Designing a minibinder against a Marinobacter gamma-glutamylcyclotransferase family protein

How does a helical binder grip a surface made largely of loops, where nonpolar side chains sit among charges and exposed backbone groups? That is the problem at this site on a gamma-glutamylcyclotransferase family protein from Marinobacter. All structures and binding outcomes here are computed, and none is measured.

Target: MSLNRVGVYGTLKKGYSNHHFLTKAHFVGCCRLKQIILYDIGPFPGAKLRPSYGVDVEVYDVTNEIFARLDELEGHKPRAPRSGEYDRRQLETPFGPVWIYIYNPDVSGLPEIRRGGWPDGSTSLRRGALRWRS

Starting 91-residue binder: MTALEKFERMNRSKQYYVKAAFFVIAQTNPGLTDRELFDRAEELVDRLLDSGEIVKLVLEAKALPERKGVFMFIEDLKRELRELDAREAAQ

Structure prediction before any mutation:
């Protein structure tokens, strides 16, 4: 059984809504990646392969079973990676090569997050109570 | 399959996109039934994901003036879909 080294920058981070997917993963460490920039989609971020002042990333070693669940969460299609919501790319880090999820859709018009990562010093997801029907 | 069951099978990002589509379609099509609204929202999201243009939908939803600054929780939408399913089951 092989392990896969994955870096997470959004809702999978410790203390965030999806971190439970990594409960059985081995935490490796933290690093900052200047090779990616985050865009603020709303309740979750998306990364593009563009330079930044650094994105804070948590790195985990995951089994193939956990990795498949992460791919499902991210809408990644391993056999057609450009057709999924997120691609994944290996980037060089202080921990060696690390898989990073890269958001495929066009992000024109979304706010950039060029430093610190998600959240970048603002509050986490803002919440409002508004009923669906008028 | 019920509307709620279909929605719950979606991953978290698709659920968010469907919510955005609900807002956009409802604002421009006030005469749709809730079922028609759900079906159109799902179809629109699938099309925009396939074309890579889903962010245009998100931006349009965020710009809606009558519901400014509101991000409805996914649990609120689930409640609406549960109510839709209950009405349909009663018919």

Initially, binder Ser13, Tyr16 and Tyr17 in helix 2 gather around target Phe44, while helix 4 lies along the target stretch from Tyr103 to Leu110. Each variant changes the running best, meaning the best binder so far. Residues belong to the binder unless assigned to the target.

1. Glutamine goes in place of Asp34, a helix 3 residue with no steady target contact. So, against the running best, this variant is predicted to bind tighter, and the change is kept. Gln34 finds no lasting partner either. The binder shifts on the target, but the contacts do not explain the gain.

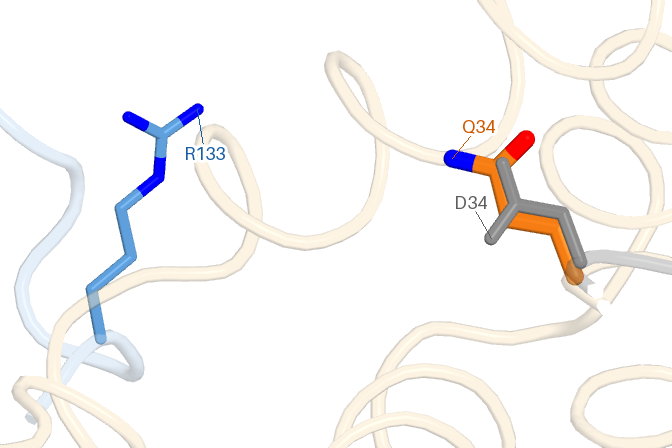
Glutamine (orange) in place of Asp34 (gray), with target Arg133 in blue. Each close-up shows one of several predicted models, with close polar atoms joined by dashes; some don't hold up in repeat predictions, and the text doesn't count them.

2. Arginine goes in place of Asn11, a loop residue that hydrogen-bonds to the backbone of target Glu72 and Leu73. The predicted consequence is greatly weakened binding. No reliable bound arrangement emerges. In this loop as it stands, a long side chain probably cannot reproduce asparagine's short-range bonds.

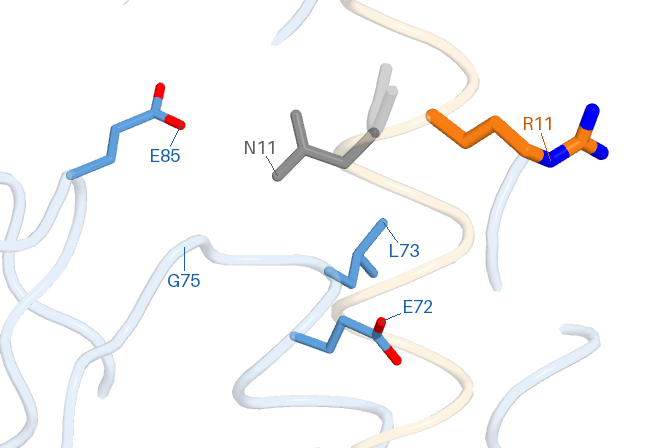
Arginine in place of Asn11, overlaid on the earlier pose, with target Glu72, Leu73, Gly75 and Glu85.

3. This variant has alanine in place of Val55 and arginine in place of Phe73. Val55, in helix 4, nestles against target Tyr103, Asp106 and Leu110, while loop residue Phe73 has no consistent partner. Affinity is estimated to be far lower than that of the running best. The binding geometry becomes uncertain. Lost valine packing is a plausible cause, though this pair cannot separate the two changes.

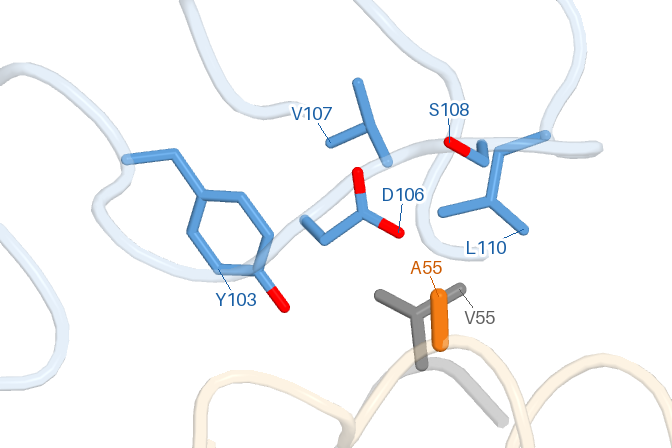
Alanine in place of Val55, with target Tyr103, Asp106 and Leu110.

4. Methionine goes in place of Ile74, which rests against target Trp132 from helix 5. All told, the variant is predicted to bind about the same, and isoleucine stays. Met74 makes no persistent target contact, suggesting that this particular touch on the tryptophan contributes little.

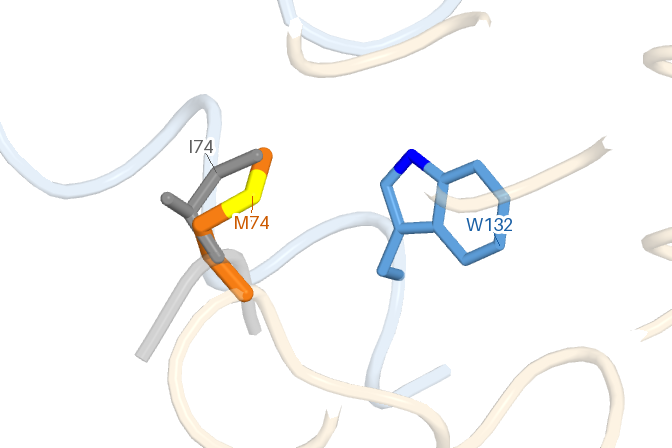
Methionine in place of Ile74, with target Trp132.

5. Lysine in place of Asn11 comes with tyrosine in place of Leu59. Asn11 bonds to the target backbone, and Leu59 in helix 4 lies against target Gly109. This binder is predicted to underperform the running best by a wide margin. It cannot be placed with confidence. Lysine may forfeit the backbone bonds, or tyrosine may crowd the close approach to glycine.

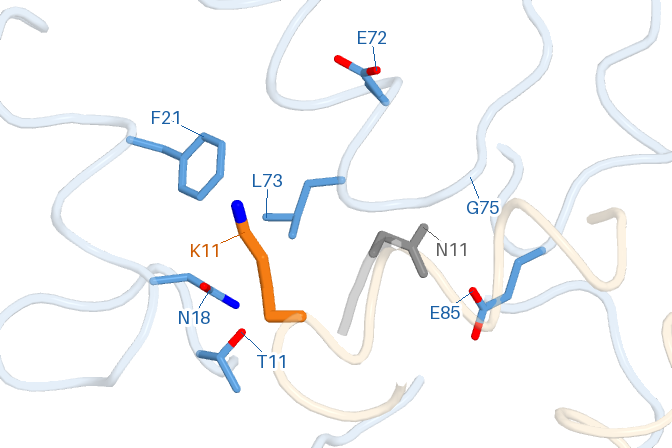
Lysine in place of Asn11, overlaid on the earlier pose, with target residues including Glu72, Leu73 and Glu85.

6. Alanine goes in place of Phe73, the loop residue without a regular target partner. As a variant of the running best, it is predicted to be about equally effective, and it is not adopted. Ala73 also makes no steady contact, so the aromatic ring appears dispensable.

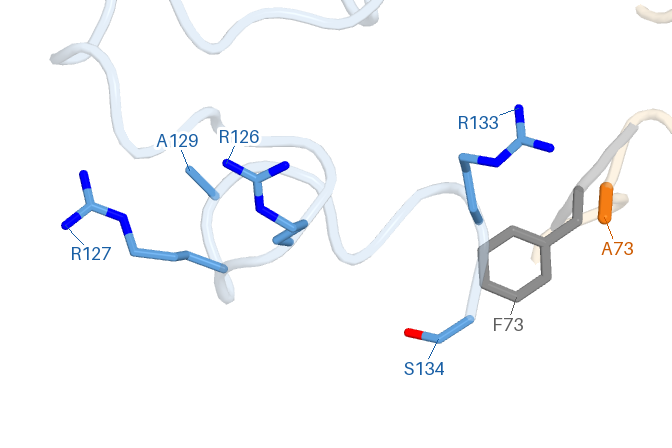
Alanine in place of Phe73, with target Arg126, Arg127, Ala129 and Arg133.

7. Tryptophan goes in place of Asn11, and arginine in place of Leu49. The asparagine bonds to the target backbone, while Leu49 in helix 3 leans on target Glu85. So, against the running best, the variant is predicted to bind much more weakly. No dependable complex results. Arginine near glutamate sounds attractive, but lost leucine packing or a bulky indole in the loop could outweigh that attraction.

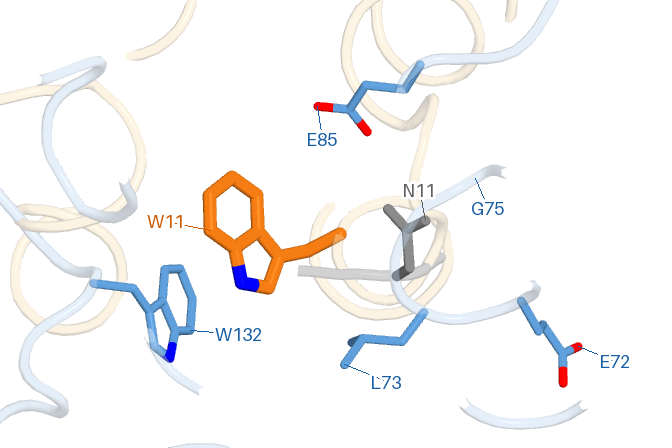
Tryptophan in place of Asn11, overlaid on the earlier pose, with target Glu72, Leu73, Gly75 and Glu85.

8. Glutamate in place of Ile54 is paired with arginine in place of Glu75. Ile54 in helix 4 touches target Pro105, and Glu75 in helix 5 has no stable target contact. The computed consequence is sharply weakened binding. The binder's position is unresolved. Putting a carboxylate against a nonpolar proline ring is probably costly, although the charge reversal at position 75 may contribute.

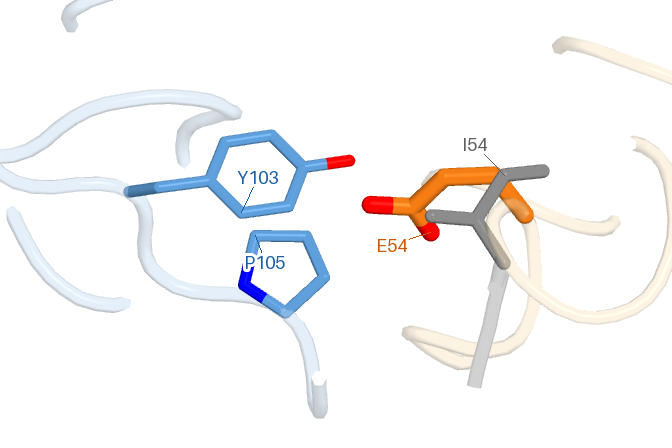
Glutamate in place of Ile54, with target Tyr103 and Pro105.

9. Alanine in place of Val55 now comes alone, trimming the side chain that meets target Tyr103, Asp106 and Leu110. Affinity is estimated to be far below that of the running best. There is no convincing bound structure. This change suffices for a loss like that in variant 3, probably because valine's branched side chain fills space that alanine leaves empty.

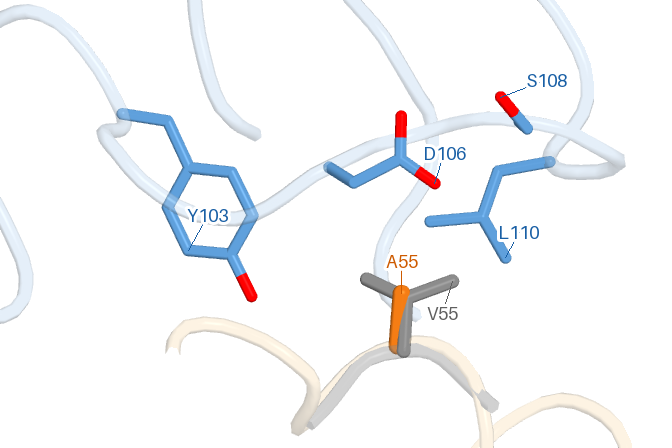
Alanine in place of Val55, with target Tyr103, Asp106, Ser108 and Leu110.

10. Arginine goes in place of Lys19, a helix 2 residue with no steady target contact, and glycine in place of Val55, beside target Tyr103 and Leu110. All told, the variant is predicted to bind far more weakly. Its placement is uncertain. Glycine removes even more packing than alanine and can loosen a helix, making it the likelier cause.

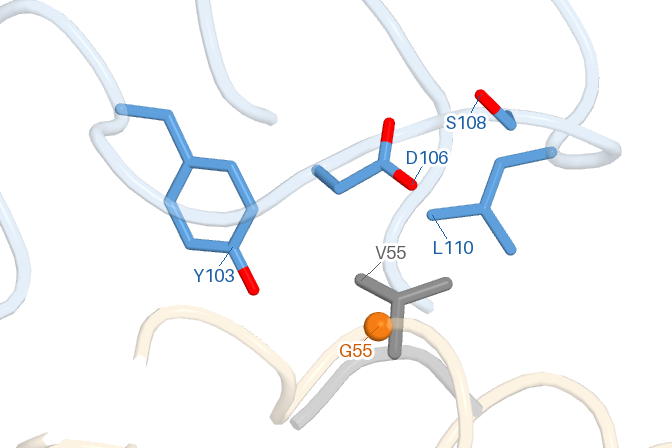
Glycine in place of Val55, with target Tyr103, Asp106, Ser108 and Leu110.

11. Methionine goes in place of Asn11, the backbone partner of target Glu72 and Leu73, and aspartate in place of Glu75, which lacks a regular partner. This binder is expected to fall far short of the running best. No clear binding mode appears. Methionine's side chain cannot donate asparagine's hydrogen bonds, a plausible explanation, though the aspartate is not tested alone.

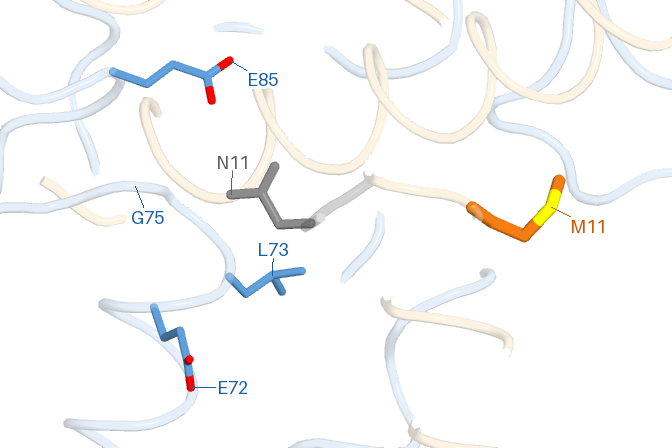
Methionine in place of Asn11, overlaid on the earlier pose, with target Glu72, Leu73, Gly75 and Glu85.

12. Threonine goes in place of Phe73, which has no sustained target contact. As a variant of the running best, it is a stronger predicted binder and is carried forward. The pose shifts, yet Thr73 gains no steady partner. The contacts do not explain why threonine helps where alanine does not.

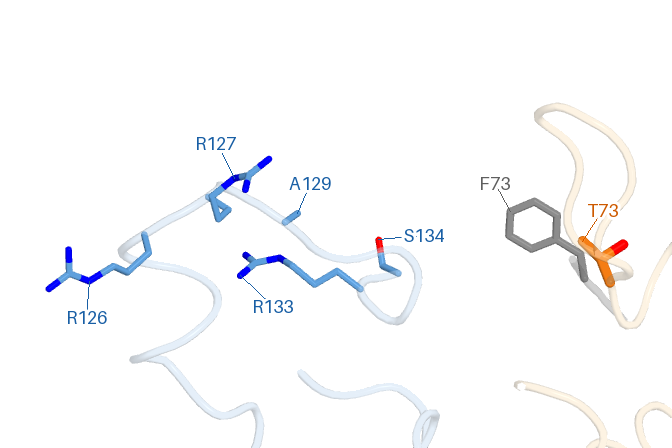
Threonine in place of Phe73, with target Arg126, Arg127, Ala129 and Arg133.

13. Valine in place of Tyr16 comes with tryptophan in place of Leu59. Tyr16 covers target Pro43 and Phe44, and Leu59 meets target Gly109. So, against the running best, predicted binding is much weaker. The complex is poorly defined. Valine may be too short to replace the ring, tryptophan may be too large for its spot, or both.

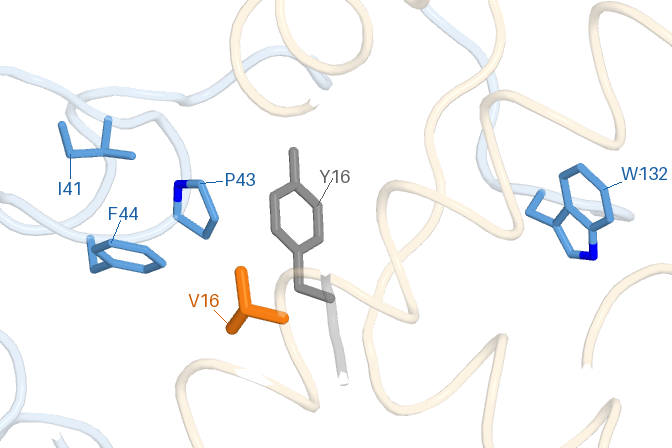
Valine in place of Tyr16, with target Ile41, Pro43, Phe44 and Trp132.

14. Histidine goes in place of Tyr17, which presses against target Phe44 and Glu85 and hydrogen-bonds to target Glu85 and Tyr103. The predicted consequence is weakened binding, so tyrosine stays. His17 retains only the bond to target Glu85. As the binder shifts, Asn11 loses its bond to target Leu73, and Val55 parts from target Tyr103. The smaller ring apparently cannot span tyrosine's partners.

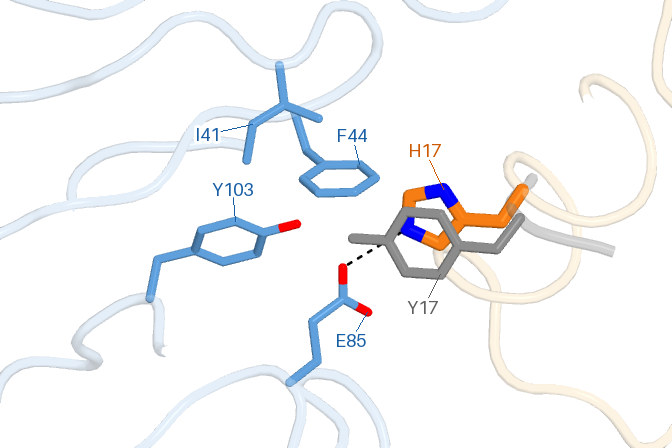
Histidine in place of Tyr17, with target Ile41, Phe44, Glu85 and Tyr103.

15. Aspartate returns in place of Gln34, alongside glutamate in place of Pro65 in helix 4. Neither outgoing residue touches the target consistently. Affinity is estimated to be higher than that of the running best, and both changes are kept. In a shifted pose, Asp34 forms a salt bridge with target Arg133, while Glu65 has no steady partner. Phe23 and Ala26 now meet target Trp132, Lys62 bonds to the backbone of target Ile41, and Leu49 leaves target Glu85. Since removing aspartate helps in variant 1, its value seems to depend on context. Replacing proline may let the binder settle differently.

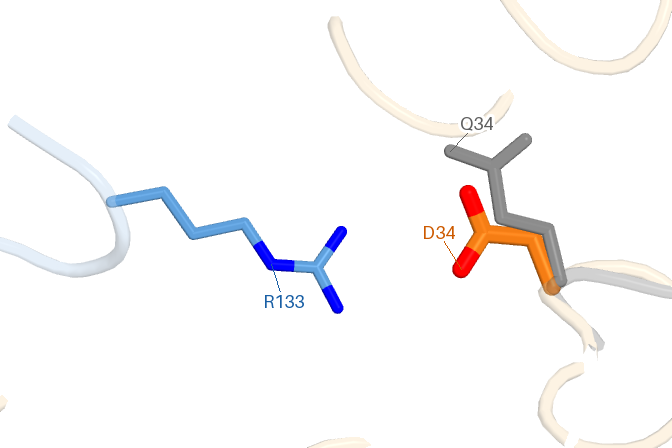
Aspartate in place of Gln34, with target Arg133 and the old binder overlaid on the new pose.

16. Arginine goes in place of Asn11, and proline in place of Arg12. Asn11 currently bonds to the backbone of target Leu73, while Arg12, at the start of helix 2, only grazes target Ser17. All told, the variant is predicted to bind more strongly, and both changes stay. Arg11 lies against target Gly75 and forms a salt bridge with target Glu85, while Pro12 contacts target Leu73. Leu49 regains target Glu85, though Arg79 loses its bond to the backbone of target Trp132. Proline may orient the loop to suit the arginine that fares poorly in variant 2, but the intervening changes could also matter.

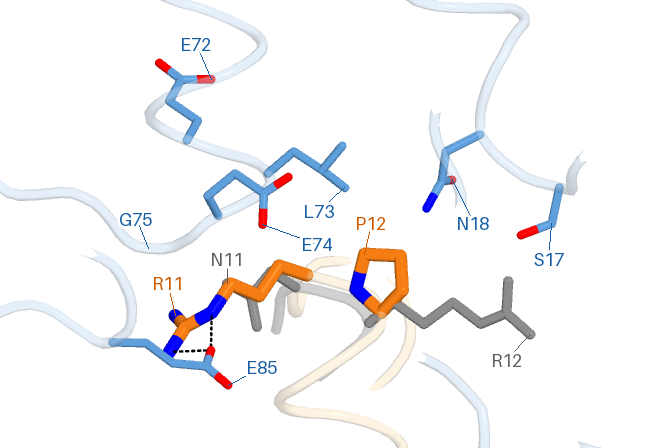
Arginine in place of Asn11 and proline in place of Arg12, with target Ser17, Leu73, Gly75 and Glu85.

Variant 16 is the best overall, with a confidently modelled interface and far better predicted binding than the start. It differs from the start by Arg11, Pro12, Glu65 and Thr73.

Final binder: MTALEKFERMRPSKQYYVKAAFFVIAQTNPGLTDRELFDRAEELVDRLLDSGEIVKLVLEAKALEERKGVFMTIEDLKRELRELDAREAAQ

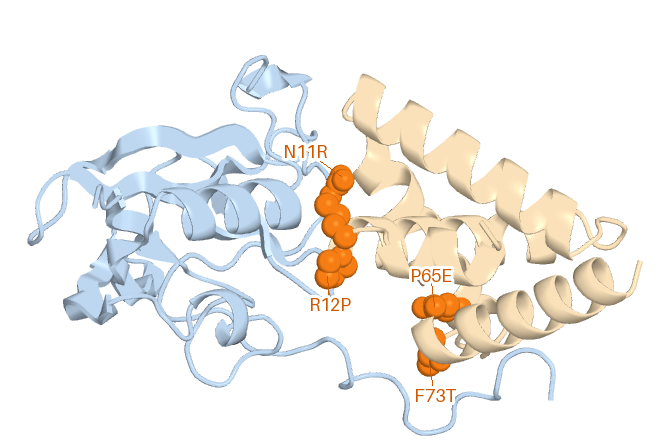
The final complex, with the target pale blue, the binder pale orange and side chains that differ from the start as orange spheres.

The predictions favor tyrosines at binder positions 16 and 17 against target Phe44, with Tyr17 also bonding to target Glu85 and Tyr103. Along helix 4, they favor medium-sized nonpolar side chains at 54, 55 and 59. Single changes support Tyr17 and Val55, whereas the evidence for the others comes from pairs. In the final model, Phe22, Phe23, Ala26, Val70 and Met72 also surround target Trp132, and Gly69 and Phe71 pair with the nearby target backbone, although no variant changes these positions.

Around that core, the predictions favor threonine at 73, Asp34 together with Glu65, and Arg11 together with Pro12. They argue against shrinking Val55 or Tyr17 and, less directly, against shrinking Tyr16, charging position 54 or putting a large aromatic at 59. They also discourage replacing Asn11 with a long side chain unless the surrounding structure gives it a new partner on the target.